# Fitting a minibinder to a TrmB domain protein

This site asks a binder to cover a patch of leucine, isoleucine and phenylalanine side chains while accommodating the charged residues around it. The target is a transcription regulator TrmB N-terminal domain-containing protein from Candidatus Diapherotrites. All structures and binding effects here are computed, not measured.

Target: MNSSTLSQKEQDIFALILESWPTSAVEIAEHFGEDLSSRESKKKASTKYSYYLQKLVEKHLLMSKRVGNALIVWPVRAEKLRTIHNILENEVQ

Starting binder: MMTKDEKAVEMMEEMLKKSGLSKKKQKKVRKLFPIVMELLKDFSEEIALIILKTFLNQLIKKLKQ

Folding the sequences together gives this model.
Amino acid sequence: MNSSTLSQKEQDIFALILESWPTSAVEIAEHFGEDLSSRESKKKASTKYSYYLQKLVEKHLLMSKRVGNALIVWPVRAEKLRTIHNILENEVQ
Amino acid sequence: MMTKDEKAVEMMEEMLKKSGLSKKKQKKVRKLFPIVMELLKDFSEEIALIILKTFLNQLIKKLKQ
Repeated sequence: MNSSTLSQKEQDIFALILESWPTSAVEIAEHFGEDLSSRESKKKASTKYSYYLQKLVEKHLLMSKRVGNALIVWPVRAEKLRTIHNILENEVQ
Repeated sequence: MMTKDEKAVEMMEEMLKKSGLSKKKQKKVRKLFPIVMELLKDFSEEIALIILKTFLNQLIKKLKQ
């Protein structure tokens, strides 16, 4: 199954997206502690993480949409994941 | 060879053992587990386990608050 094996970095990024979707490369880079202090460092970080997002889209794990210069991503079958999240929220109350 | 469900149970039990949650809160997690696994049945084993781990981490974290 060509989409079934993820590198550790891909797994970490996918898990973050499951918690924070919809999101973008810059937001993901921020979570992993990348330097975002300048336009140049932001662009480097965005390019690096966009690479991983594109791989996850190719593996059919993420949906994507370009909004301006940003690639916005969310998980495939987001409605099922929303249901699971709602179960979690109800139990905390 | 373990099934997806058996691997998921093993992962859940290991996470609960390390969690520091009370027995009452652990029972709550176990009660939810089959509901979540039913919703994940259409995902591949690898992906279902990643999703499950992510949501169990969130649930344990919230129950400890």

The 65-residue binder presents its second and third helices and the loop between them. Each trial modifies the parent sequence, the best design so far.

## Trial 1: valine 36 to arginine, glutamine 58 to arginine

The pair is predicted to be very harmful. In the parent sequence, Val36 on helix 2 meets target Ile84, and Gln58 on helix 3 grazes target Glu19, His85 and Leu88. The variant cannot be placed reliably, so a penalty for burying charge is only a guess.

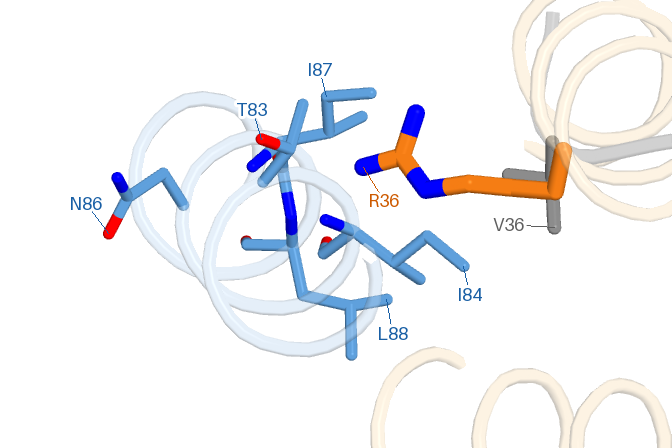
Valine 36 to arginine, overlaid on the parent's pose near target Ile84 and Ile87, with the old side chain gray, the new orange and the target blue. Throughout, dashed lines are the polar contacts of just the one model drawn; only those that persist from model to model count as bonds in the text.

## Trial 2: phenylalanine 55 to tyrosine, lysine 62 to methionine

This variant underperforms in silico. On helix 3, Tyr55 keeps the ring's contacts with target Ile84, His85 and Leu88 and hydrogen-bonds to the Leu81 backbone. Met62 gains target Leu88 but forfeits the salt bridge to Glu89. Either change could be responsible.

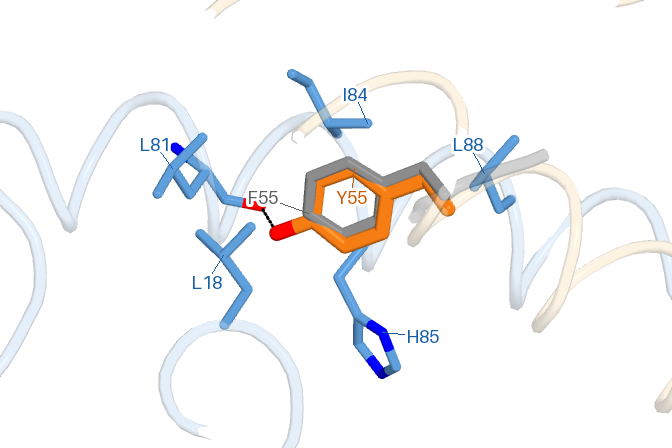
Phenylalanine 55 to tyrosine beside target Leu81, Ile84 and His85.

## Trial 3: phenylalanine 55 to tryptophan

The change is predicted to be harmful. Trp55 hydrogen-bonds to the backbone of target Ile84 and still meets Leu88, but loses His85. The larger ring probably fits less well against this helix.

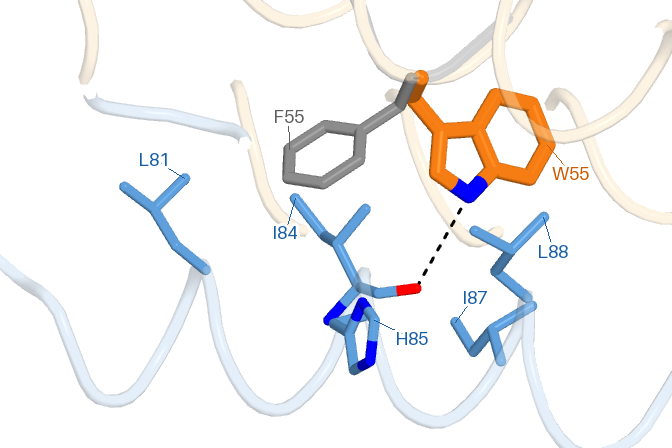
Phenylalanine 55 to tryptophan near target Ile84, His85 and Leu88.

## Trial 4: threonine 54 to arginine, leucine 63 to histidine

Together these helix 3 changes underperform in silico. Arg54 retains target Leu18 and adds a salt bridge to Glu19, while position 63, previously free, hydrogen-bonds to target Glu91. The bridge from binder Asp42 to target Lys80 disappears, however, and may outweigh those gains.

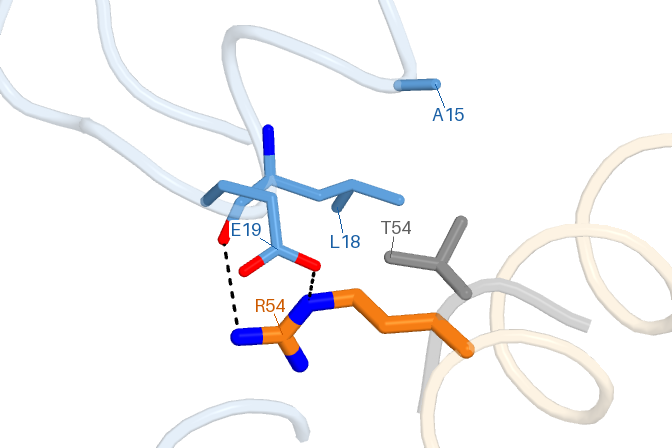
Threonine 54 to arginine with target Ala15, Leu18 and Glu19.

## Trial 5: aspartate 42 to arginine, phenylalanine 55 to tyrosine

The predicted effect is harmful. In the loop, Arg42 gives up the bridge to target Lys80 and only brushes Arg77, plausibly because like charges repel. Tyr55 exchanges target His85 for Leu81 and may share the blame.

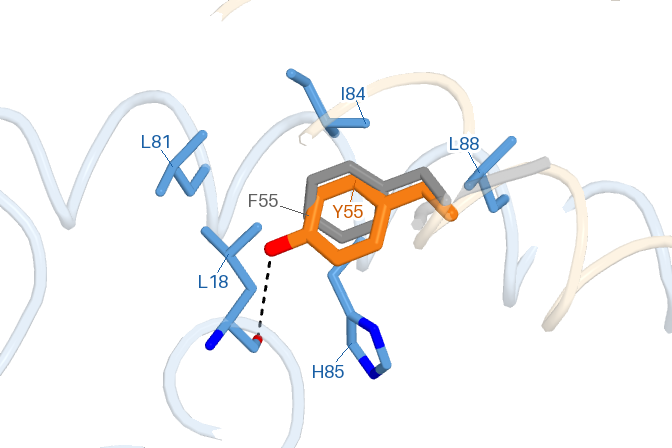
Phenylalanine 55 to tyrosine among target Leu81, Ile84 and Leu88.

## Trial 6: leucine 39 to phenylalanine, aspartate 42 to asparagine

This combination underperforms badly in silico. Leu39 on helix 2 lies against target Thr83 and Ile84; phenylalanine leaves Thr83 and spreads toward Arg77, Lys80 and Leu81. Binder Val36 and Leu40 lose target Ile84, and neutral Asn42 cannot preserve the salt bridge.

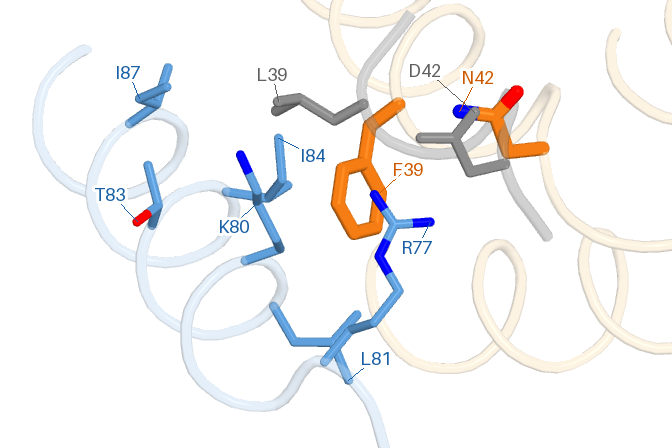
Leucine 39 to phenylalanine and aspartate 42 to asparagine near target Arg77, Lys80 and Ile84.

## Trial 7: isoleucine 35 to lysine, isoleucine 51 to valine

The pair outperforms in silico and becomes the parent sequence. On helix 2, Lys35 rests against target Ile87, which isoleucine scarcely reaches. On helix 3, the smaller Val51 retains target Leu18 and Leu81. New contacts with target Lys80, Leu88 and Val92 suggest closer seating, though neither change is tested alone.

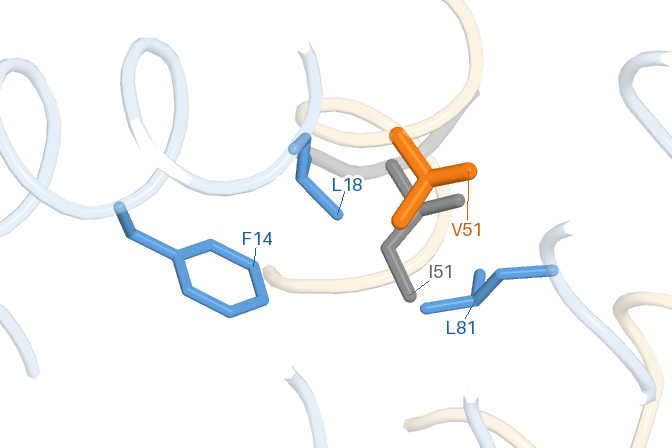
Isoleucine 51 to valine beside target Phe14, Leu18 and Leu81.

## Trial 8: isoleucine 47 to leucine, phenylalanine 55 to tyrosine

These changes are predicted to be strongly harmful. Early in helix 3, Leu47 keeps target Leu61 but trades Phe14 for Val76, so branching may matter here. Tyr55 replaces a packing contact with target Leu81 by a backbone hydrogen bond, perhaps too little compensation for desolvating its hydroxyl.

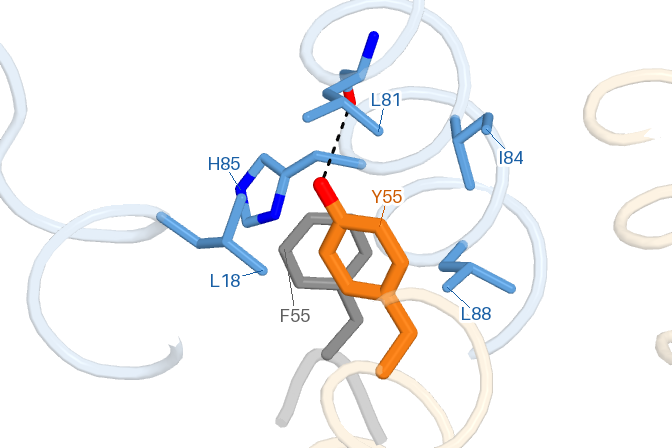
Phenylalanine 55 to tyrosine with target Leu18, Leu81 and His85.

## Trial 9: leucine 39 to phenylalanine, phenylalanine 43 to tryptophan

The bulkier pair underperforms in silico. Phe39 adds target Thr83 and Ile87 to Ile84, while Trp43 in the loop reaches target Phe14 but abandons Lys80 and Leu81. Binder Val51 also loses Leu81, suggesting that the extra volume disturbs the existing fit.

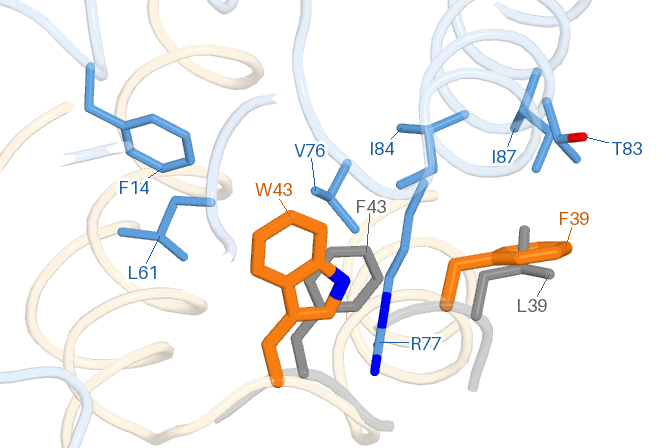
Leucine 39 to phenylalanine and phenylalanine 43 to tryptophan near target Phe14, Arg77 and Ile84.

## Trial 10: aspartate 42 to glutamate, lysine 62 to leucine

This variant is predicted to be harmful. Glu42 keeps the charge yet loses both the bridge to target Lys80 and the backbone hydrogen bond to Arg77, so length appears to matter. Leu62 swaps the bridge to target Glu89 for nonpolar contact with Leu88 and Val92.

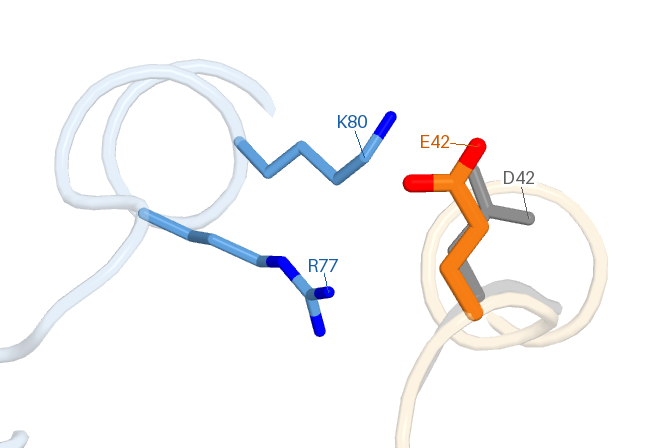
Aspartate 42 to glutamate beside target Arg77 and Lys80.

## Trial 11: leucine 59 to alanine

Alanine is predicted to be helpful and is carried forward. Late in helix 3, Leu59 touches target Leu88 and Val92; Ala59 touches Leu88 and Glu89, and binder Leu63 now reaches target Gln93. The short side chain may let the helices approach more closely.

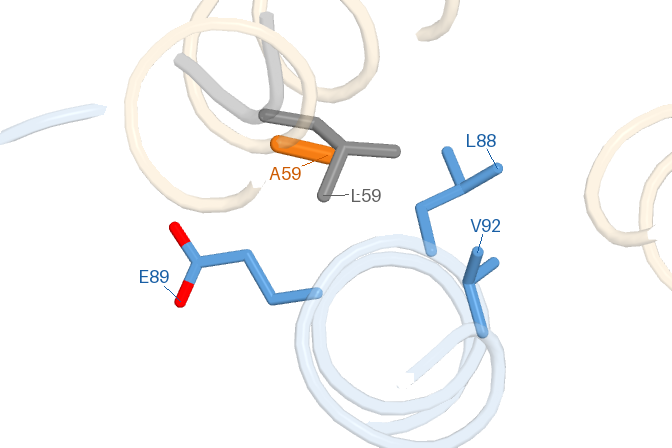
Leucine 59 to alanine with target Leu88, Glu89 and Val92.

## Trial 12: glutamate 46 to lysine

The charge reversal is predicted to be harmless, with no clear gain, so the parent sequence stands. At the start of helix 3, Glu46 hydrogen-bonds to target Ser4, Thr5 and Leu6, whereas lysine merely skims Ser3 and Gln11. New contacts, including a hydrogen bond from binder Ser44 to target Ser3, may compensate.

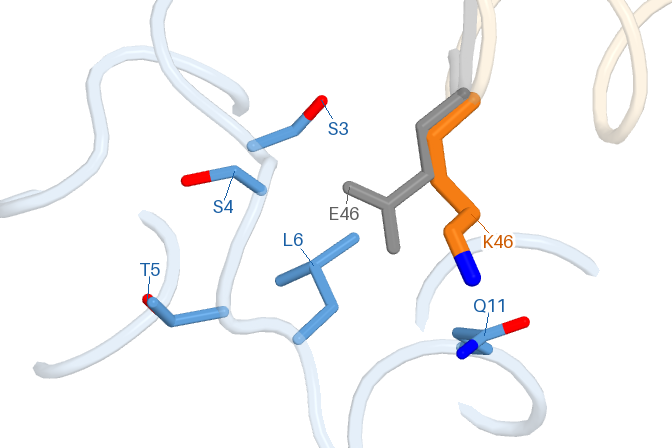
Glutamate 46 to lysine near target Ser4, Thr5 and Leu6.

## Trial 13: methionine 1 to arginine, phenylalanine 43 to glutamine

In silico, the pair underperforms by a wide margin. Phe43 covers target Arg77, Lys80 and Leu81, while glutamine hardly reaches Arg77. Binder position 1 has no lasting contact either way, making the lost ring the likelier cause, although it is not isolated.

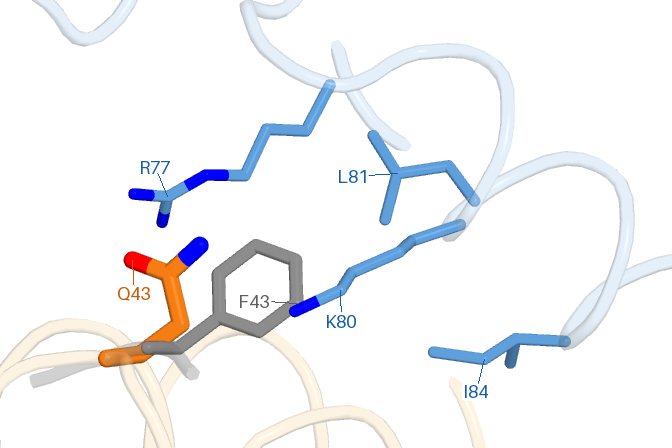
Phenylalanine 43 to glutamine among target Arg77, Lys80 and Leu81.

## Trial 14: valine 36 to isoleucine, leucine 52 to serine

The combined effect is predicted to be harmful. Binder position 36 shifts from target Leu88 to Ile84, and position 52 on helix 3 stays off the interface. The contacts offer no clear explanation; serine might weaken the binder's own fold.

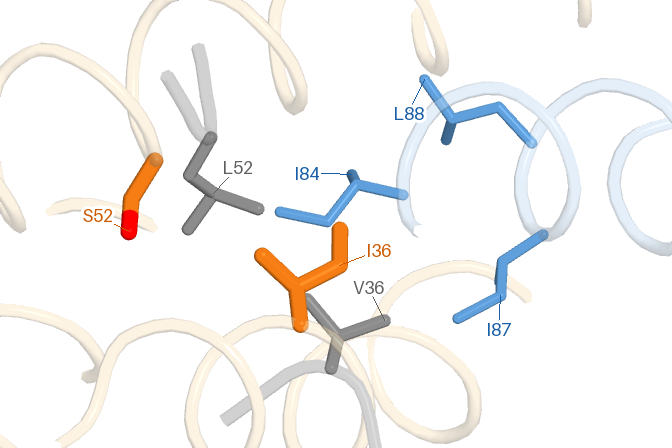
Valine 36 to isoleucine and leucine 52 to serine, with target Ile84, Ile87 and Leu88.

## Trial 15: leucine 39 to isoleucine, threonine 54 to valine

This variant outperforms the parent sequence in silico and replaces it. Ile39 extends from target Ile84 to Lys80 and Thr83. Val54 keeps target Leu18 and trades Glu19 for Ala15, nonpolar surroundings that should suit a methyl in place of a hydroxyl. Binder Phe55 also gains target Ile87 and Leu88. The credit cannot be divided.

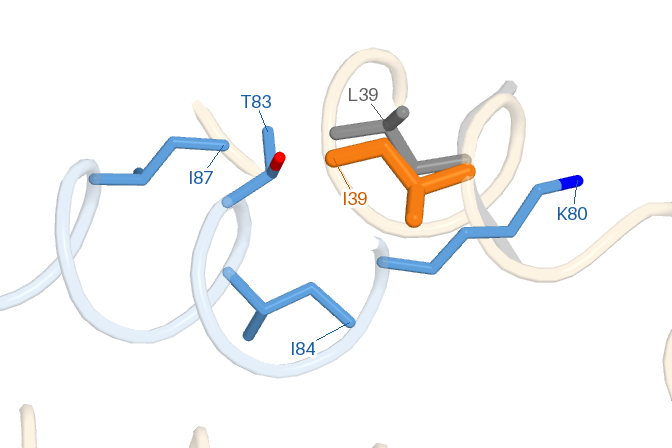
Leucine 39 to isoleucine beside target Lys80, Thr83 and Ile84.

## Trial 16: aspartate 5 to asparagine

The change is about neutral in silico and is not kept. Neither side chain at this helix 1 position engages the target persistently.

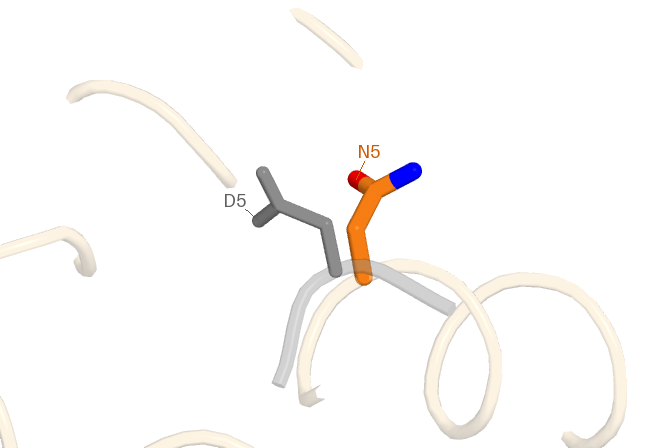
Aspartate 5 to asparagine, with no target residue near enough to draw.

## The resulting design

The best design comes from trial 15 and far outperforms the start in silico, with a confidently modelled interface. It carries Lys35, Ile39, Val51, Val54 and Ala59.

Final binder: MMTKDEKAVEMMEEMLKKSGLSKKKQKKVRKLFPKVMEILKDFSEEIALIVLKVFLNQAIKKLKQ

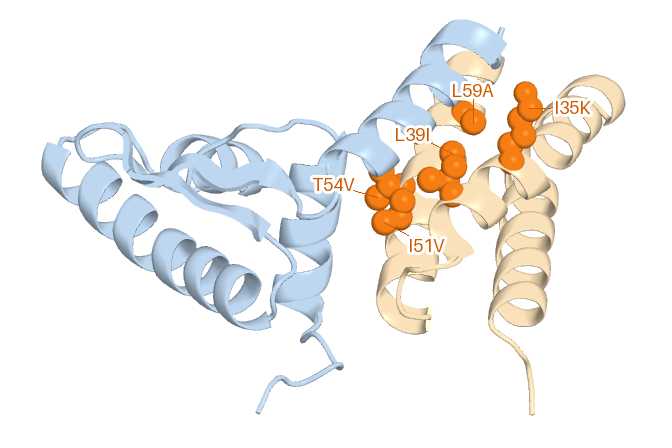
The final complex, target pale blue and binder pale orange, with changed side chains as orange spheres.

## What this target wants

The predictions favor compact nonpolar side chains at the center: binder Val36, Ile39 and Leu40 around target Ile84, binder Ile47 and Ile50 against target Phe14, and binder Val51 and Val54 over target Leu18. Alanine is preferred to leucine at binder position 59. Phenylalanine suits positions 43 and 55, where every variant with a larger or more polar replacement underperforms, though only Trp55 is tested alone.

At the rim, the modelled interface pairs binder Asp42 with target Lys80, binder Lys62 with target Glu89, and binder Lys35 with target Glu91; binder position 46 tolerates charge reversal. The predictions argue against disturbing the first two bridges, placing an aromatic ring at binder position 39, or adding polar bonds at the expense of the existing fit.